Target, a polymerase beta nucleotidyltransferase domain-containing protein from Candidatus Bathyarchaeota: MNLEKLRRIVEKICSKANCVYAILFGSYANGKIKDYSDIDLAVYFSDVKNDYMDTALNLAFKLEEALGRKVDVIPLNIADSIIKYEVFTHGILLYCTNHTKYFDDHVNAIDEYLDFKPCFERFYRKNLREI

Starting design, a 78-residue minibinder: NPPTINLTVKLEGDKFLYLDITLEVDIGNELAKSIRKQLEKLEKKYESGEKISEEKLEKLIDAMKEAVEVIIKRIKEQ

The two are predicted to dock like this:
Amino acid sequence: MNLEKLRRIVEKICSKANCVYAILFGSYANGKIKDYSDIDLAVYFSDVKNDYMDTALNLAFKLEEALGRKVDVIPLNIADSIIKYEVFTHGILLYCTNHTKYFDDHVNAIDEYLDFKPCFERFYRKNLREI
Amino acid sequence: NPPTINLTVKLEGDKFLYLDITLEVDIGNELAKSIRKQLEKLEKKYESGEKISEEKLEKLIDAMKEAVEVIIKRIKEQ
Repeated sequence: MNLEKLRRIVEKICSKANCVYAILFGSYANGKIKDYSDIDLAVYFSDVKNDYMDTALNLAFKLEEALGRKVDVIPLNIADSIIKYEVFTHGILLYCTNHTKYFDDHVNAIDEYLDFKPCFERFYRKNLREI
Repeated sequence: NPPTINLTVKLEGDKFLYLDITLEVDIGNELAKSIRKQLEKLEKKYESGEKISEEKLEKLIDAMKEAVEVIIKRIKEQ
């Protein structure tokens, strides 16, 4: 399945759900695509009161039905900073209804990760010198 | 023509010297406000004495450029 066909299907299904934006990441986004590879999507949902995980699972089932292969959906609303950094720096935006929200989340994810990363690297340099 | 956004920031030690913004494409009022708000947030951190490394500042400016370029490309494809 090529990227443009995937984009069209994701757009069709996400436009009928509470999705603000959806980002393809993982092996599919990195050009290591095989016909049997799982599809990894990170999705920011609008106005979901109860359970982002249930919302993500429901979307994953709809996408799996349309695509004929396993789809994992990660709700960005509750994702940690490491996942957000990976998604925004290496992912491909497939669907978006609020460009301002996408922009802010992208910048904030990098900002948050960079505050965390230097502290983590200093710790490892002290304990793992010259590896 | 491909969209272009140029963000230039210059530091002298820990002191914030310049912020130049060049936008060659109409990106809409809401996105422009968000870009300005993010840049003002960085400026206030510097002026308040909070230290931001030159490396971190460069990466944040790059993130803003990348996000805007992705958005502009998507708008043009519609």

The site was a helical surface of the target, with hydrophobic Phe103, Val107, Ile110 and Leu114 lying between His99 and Thr100 at one end and acidic Asp111 and Asp115 at the other. The binder laid two helices against it, the first including Leu31 to Lys45 and the second Lys56 to Ile75. Below, residues numbered above 78 belong to the target, and the rest to the binder unless stated otherwise. All structures and binding outcomes were computed rather than measured.

## Mutant 1

L31I/K45N left predicted binding about the same as for the starting design. In the first helix, Leu31 had packed on Phe103 and made a backbone hydrogen bond to Thr100, whereas Ile31 rested on His99. Neutral Asn45 lost the salt bridge from Lys45 to Asp111. Ile71 gained contact with Phe103, which may have offset these losses.

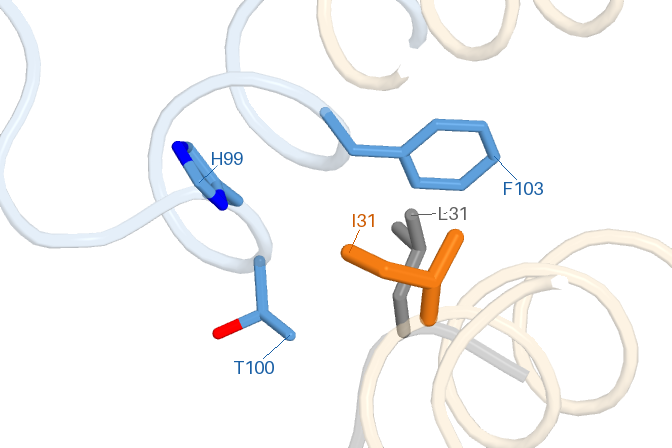
L31I beside target His99, Thr100 and Phe103, with the old side chain gray, the new one orange and target residues blue. These views use one predicted model apiece and draw its polar contacts as dashes; the discussion ignores those that don't recur across predictions.

## Mutant 2

L31T/L60Y was predicted to bind worse. Thr31 added hydrogen bonding to Thr100 but left Phe103. In the second helix, Leu60 had packed on Ile110 and Asp111, while the bulkier Tyr60 lay against Val107 and hydrogen-bonded to Asp111. The pose shifted, and the Lys45 salt bridge broke. The new polar contacts apparently did not repay the disturbed packing.

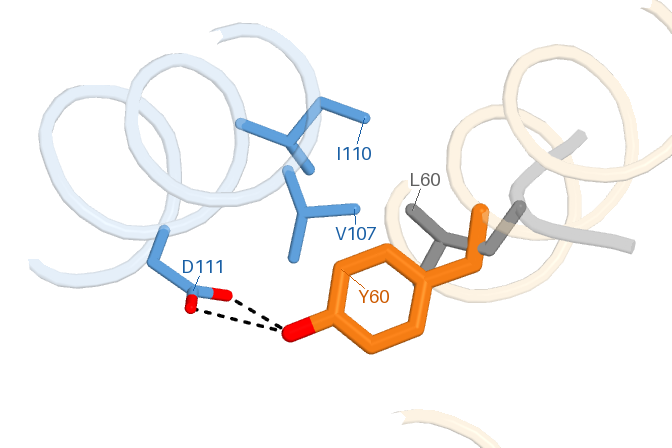
L60Y with target Val107, Ile110 and Asp111, the old binder overlaid on the new pose.

## Mutant 3

With L31I/R74A, predicted binding was essentially unchanged. Ile31 only grazed Thr100, and Ile71 again moved onto Phe103. Late in the second helix, Arg74 had formed a salt bridge with target Glu11, packed on Leu93 and Tyr95, and hydrogen-bonded to the backbone of Leu94 and Cys96. Ala74 merely brushed Leu93. That network seemed dispensable, perhaps because it also held Arg74 near the like charge of target Arg7. The starting design remained the running best.

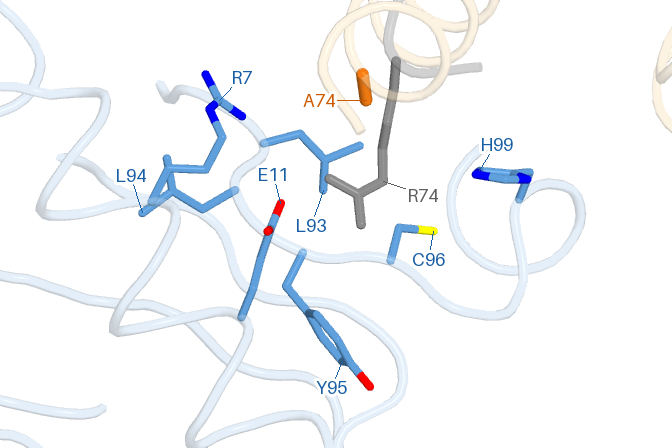
R74A near target Arg7, Glu11 and the stretch from Leu93 to Cys96.

## Mutant 4

M64F/A67V was a poorer predicted binder. Both second-helix positions still touched Phe103, but Phe64 lost the contact Met64 had with Val107, and Val67 lost that of Ala67 with His106. Ser34 also came off Phe103. A rigid ring and a branched side chain may have fitted this crowded spot less well than flexible methionine and small alanine.

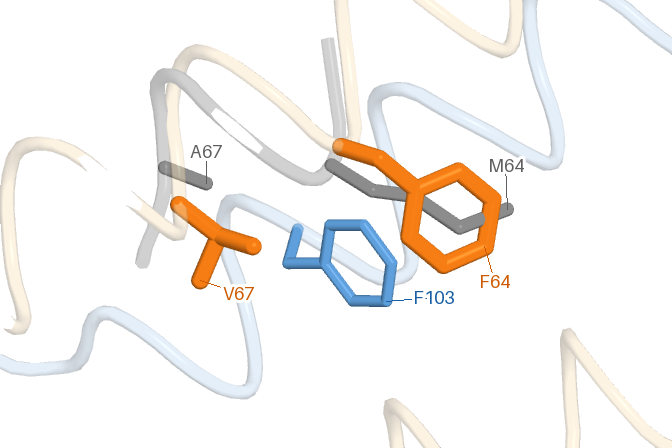
M64F and A67V around target Phe103, the old binder overlaid on the new pose.

## Mutant 5

A63V/R74E was predicted to bind better and became the running best. Ala63, midway along the second helix, had touched Ile110, whereas Val63 packed on Phe103 and His106. Glu74 had no lasting target contact. The pose shifted: Leu31 gained His99, and Glu55 reached Leu114 and formed a salt bridge with Lys117, while Lys45 lost Asp111. Valine plausibly filled the space beside the two rings better, though neither mutation was tested alone.

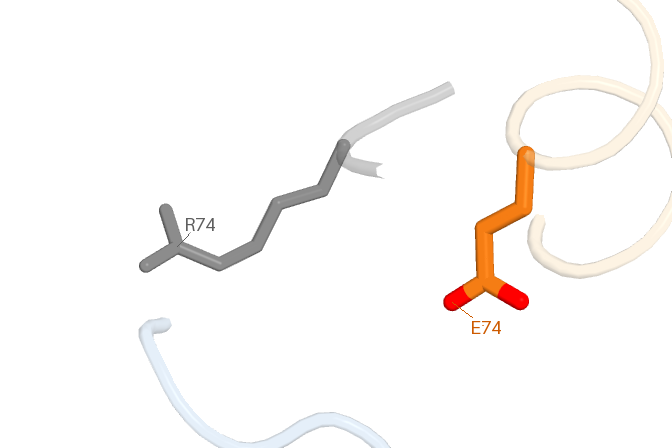
R74E, the old binder overlaid on the new pose, with no target residue close enough to draw.

## Mutant 6

S34G/I35Q was predicted to bind far worse than the new running best. Both original first-helix residues had packed on Phe103, and Ser34 had also hydrogen-bonded to Asp104. The mutant could not be placed reliably, so its contacts were unknown. Glycine removes the hydroxyl and tends to destabilize helices, and glutamine puts a polar group where a hydrophobic one had been; either could have mattered.

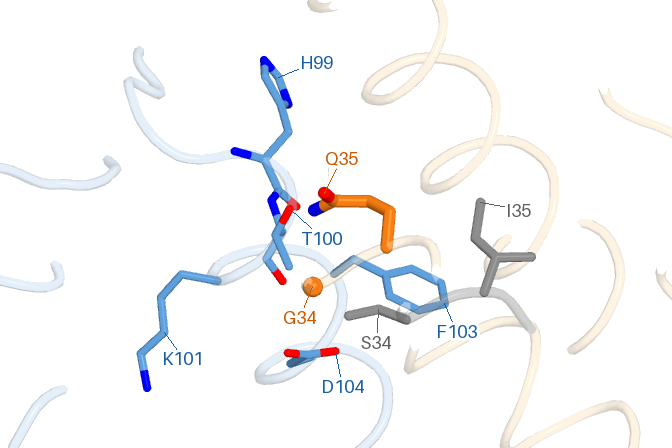
S34G/I35Q overlaid on the earlier pose, near target Thr100, Phe103 and Asp104.

## Mutant 7

E30N/K59Q made no appreciable difference to predicted binding. Asn30, in the first helix, lay against Thr100 as Glu30 had. In the second helix, Gln59 kept the contact of Lys59 with Ile110 and added packing and a hydrogen bond to Tyr85. Neither original charge appeared essential, and the mutations were not carried forward.

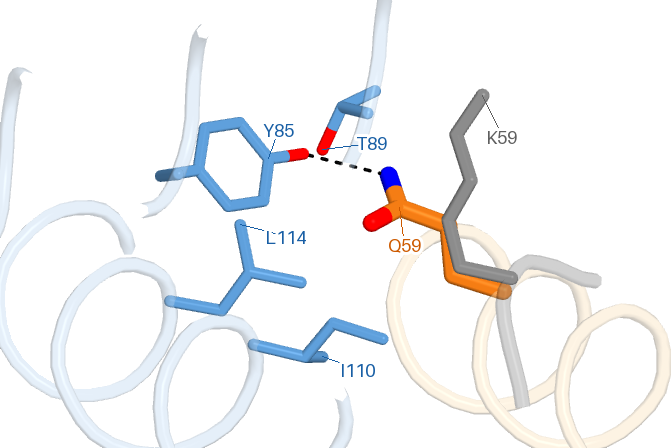
K59Q among target Tyr85, Thr89, Ile110 and Leu114.

## Mutant 8

E30T/K59Y gave a poorer predicted binder. Thr30 kept the packing on Thr100 and added a hydrogen bond to it. Tyr59 retained Ile110, hydrogen-bonded to Tyr85, and packed on both Tyr85 and Leu114. These richer contacts did not explain the decline, a reminder that touching more of the target need not improve a design.

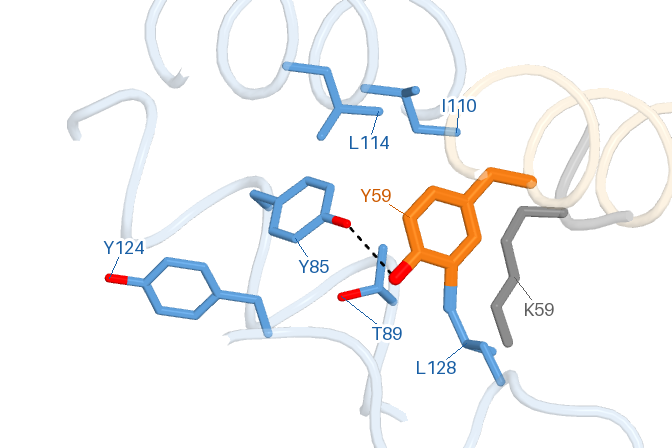
K59Y with target Tyr85, Ile110, Leu114 and nearby residues.

## Mutant 9

Predicted binding was worse for Q38N/L60I. Gln38, in the first helix, had spanned Phe103 and Val107, but the shorter Asn38 reached only Phe103. Leu60 had packed on Val107 and Ile110, while Ile60 only skimmed Ile110 and Asp111. Val63 picked up Val107, yet the loss of reach at both positions probably left this hydrophobic patch less well covered.

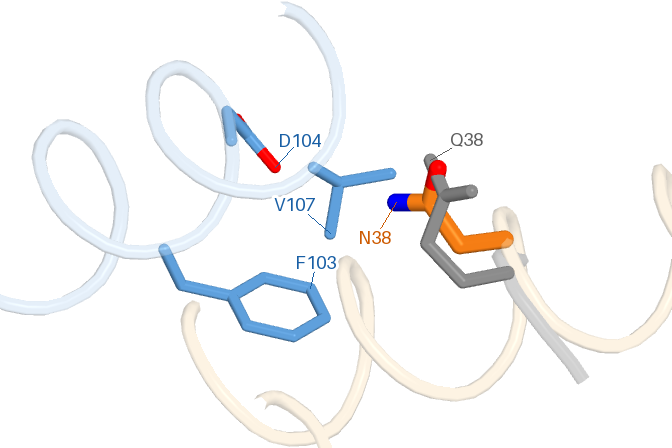
Q38N beside target Phe103, Asp104 and Val107.

## Mutant 10

K45N/V63F was a far poorer predicted binder, with no dependable pose. Lys45 had no persistent target contact in the running best, and asparagine there had been tolerated in mutant 1. Suspicion therefore fell on Phe63, whose ring was probably too large for the space Val63 occupied against Phe103 and His106.

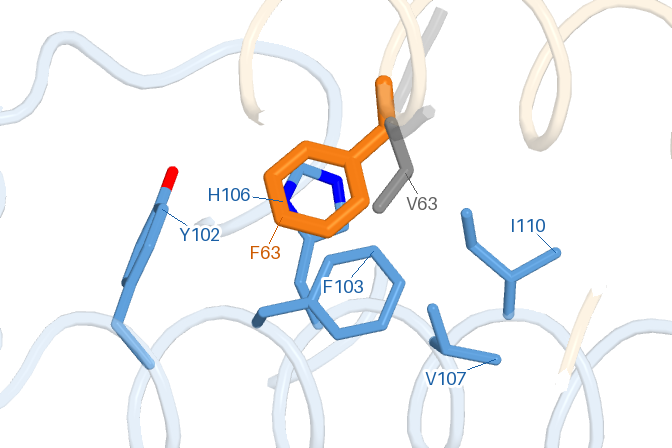
V63F among target Tyr102, Phe103, His106, Val107 and Ile110.

## Mutant 11

L31T/L60V was predicted to bind far worse. Thr31 kept the backbone hydrogen bond to Thr100 but lost the packing of Leu31 on His99 and Phe103. Val60 left Val107 and scarcely reached Ile110. Ser34, Gln38 and Val63 all lost Phe103, although Val70 gained it. Shortening both leucines seemed to loosen the hydrophobic center of the interface.

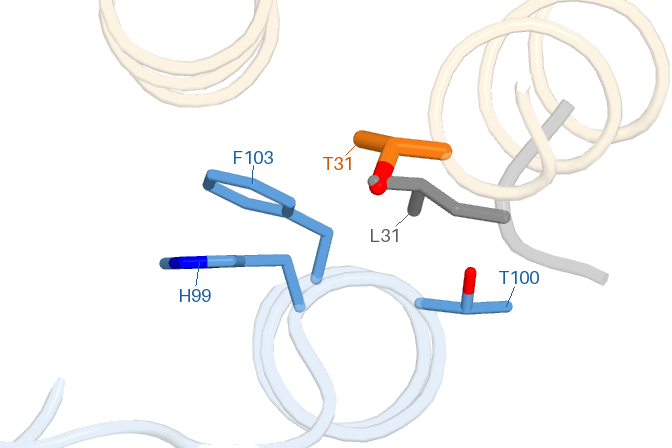
L31T beside target His99, Thr100 and Phe103.

## Mutant 12

L17P/L39A was a better predicted binder and took over as the running best. Neither position 17, in a loop, nor position 39, in the first helix, had a steady target contact before or after, so contacts did not explain the gain. Proline restricts the backbone and alanine suits helices, so an effect on the binder's own shape was possible.

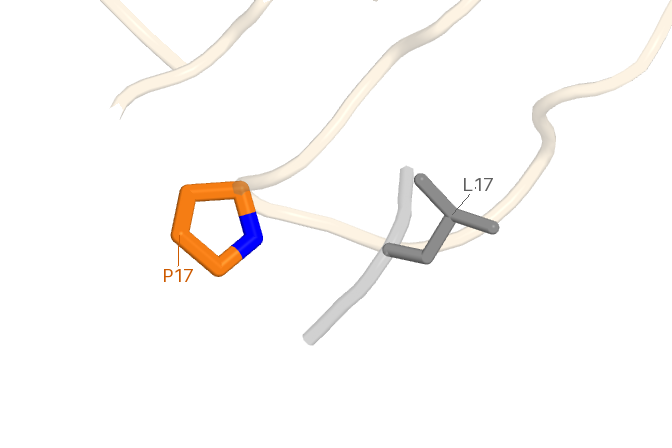
L17P, the old binder overlaid on the new pose, with no target residue within drawing range.

## Mutant 13

L7A/Y18K was predicted to bind worse than this updated running best. Both were binder loop positions without lasting target contacts in either form, leaving no direct explanation at the interface. Losing two large, mostly hydrophobic side chains may have weakened the binder's internal packing.

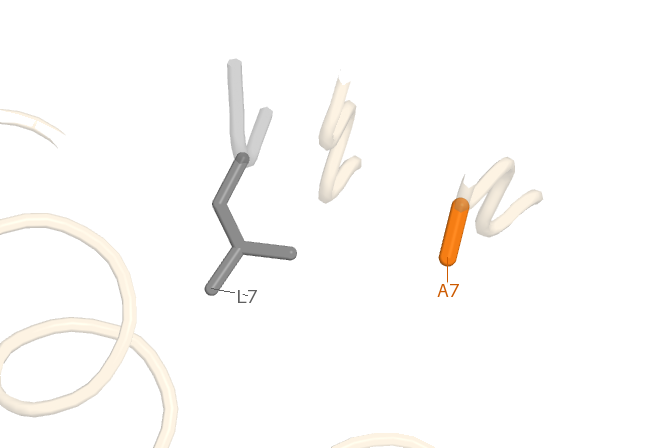
L7A, the old binder overlaid on the new pose, with no target residue near enough to show.

## Mutant 14

For E30Y/V63F, predicted binding was far worse, and no trustworthy pose emerged. Glu30 had rested on Thr100, and Val63 on Phe103 and His106. Phe63 had now accompanied the same outcome with two different partners, strengthening the inference that it crowded the interface, though Tyr30 could also have contributed.

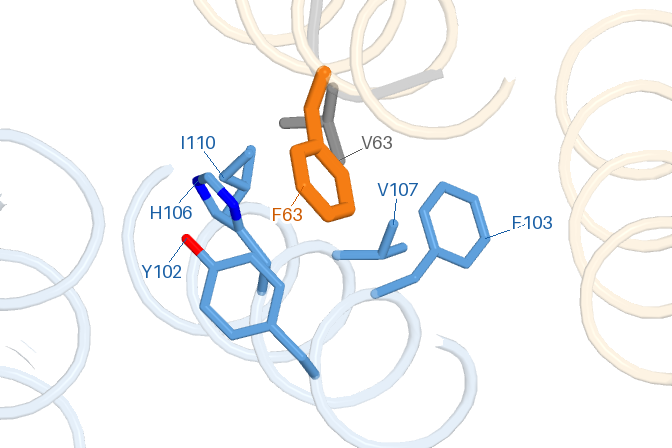
V63F overlaid on the earlier pose, near target Tyr102, Phe103, His106, Val107 and Ile110.

## Mutant 15

V25L/K76A produced a poorer predicted binder. Position 25 lay in a loop and position 76 near the end of the second helix. Neither engaged the target consistently before or after mutation, so the contacts offered no reason for the loss.

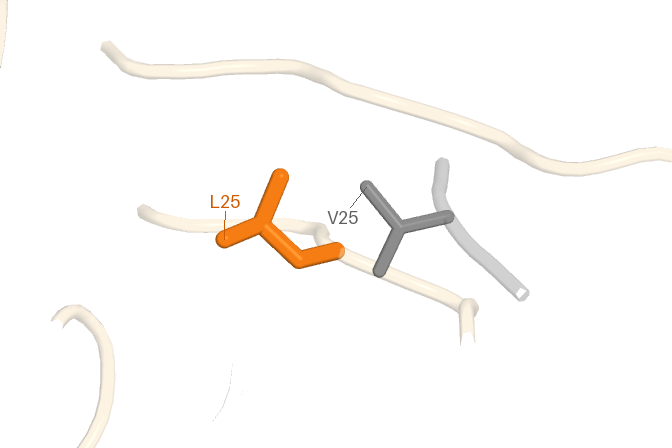
V25L, the old binder overlaid on the new pose, with no target residue close enough to appear.

## Mutant 16

E30Q/S34L was predicted to bind far worse. Gln30 made only glancing contact with Thr100, on which Glu30 had packed. Leu34 packed on Thr100 and Phe103 but could not replace the hydrogen bond from Ser34 to Asp104. Together with mutant 6, this suggested that a small hydroxyl-bearing residue suited position 34, although both tests included a second mutation.

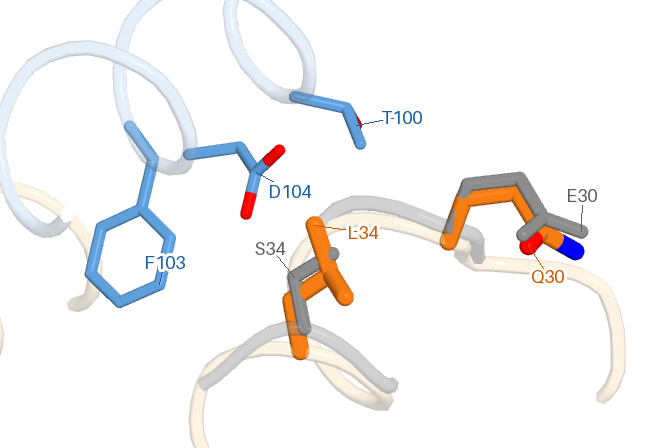
S34L and E30Q beside target Thr100, Phe103 and Asp104.

## Mutant 17

L31E/V70T was a far poorer predicted binder. Glu31 kept His99 and the backbone hydrogen bond to Thr100 but lost Phe103, and Glu30 came away from Thr100. In the second helix, Thr70 touched His99 as Val70 had. Both mutations replaced hydrocarbon with polar groups, and shielding those from water, especially a carboxylate, was probably costly.

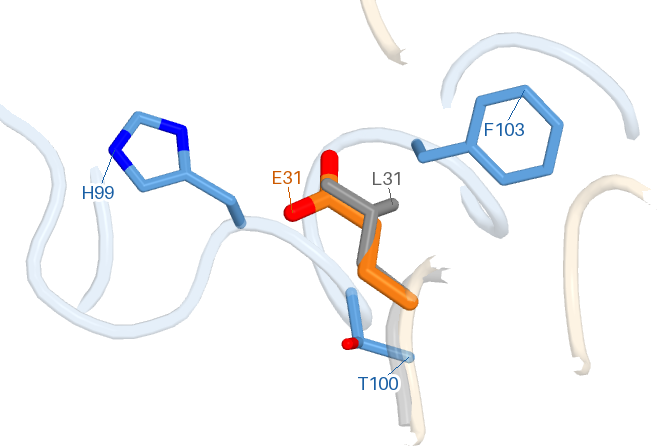
L31E with target His99, Thr100 and Phe103.

## The resulting design

The overall best was mutant 12, which carried L17P/L39A/A63V/R74E. It was predicted to bind far better than the starting design, with a confidently modelled interface.

Final sequence: NPPTINLTVKLEGDKFPYLDITLEVDIGNELAKSIRKQAEKLEKKYESGEKISEEKLEKLIDVMKEAVEVIIKEIKEQ

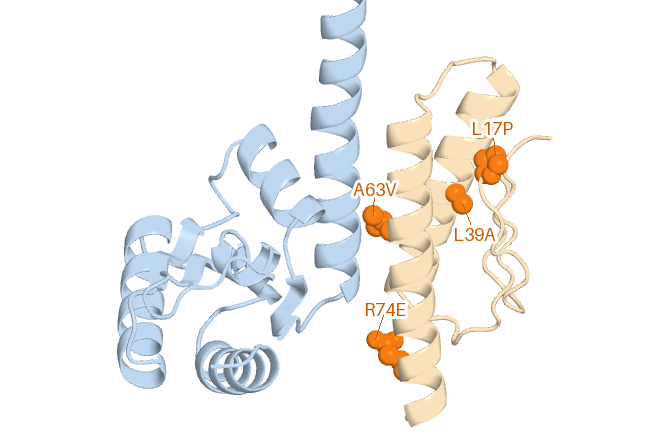
The whole final complex, with the target pale blue, the binder pale orange and side chains differing from the start as orange spheres.

## What the predictions favored

The predictions favored close, mainly hydrophobic packing around target Phe103, supplied by Leu31, Ser34, Ile35 and Gln38 from one binder helix and Val63, Met64 and Ala67 from the other. Because mutations came in pairs, preferences at single positions remained inferences. Position 31 suited leucine or isoleucine, position 34 a serine able to reach Asp104, and position 38 the length of glutamine. Leucine at 60 covered Val107 and Ile110, valine at 63 fitted against Phe103 and His106, and flexible Met64 and small Ala67 completed the packing.

Toward the edges, Val70 rested on His99, Lys41 and Lys56 paired with Asp111, Lys56 also with Asp115, and Glu55 with Lys117. Positions 30 and 59 tolerated neutral amides, and the contacts of Lys45 and Arg74 appeared unnecessary.

The predictions argued against an aromatic ring at 63, added bulk at 64 and 67, polar residues at 31 or 35, glycine or leucine at 34, and shorter, beta-branched or aromatic replacements for Leu60. Above all, they disfavored trading the fit around Phe103, Val107 and Ile110 for extra hydrogen bonds.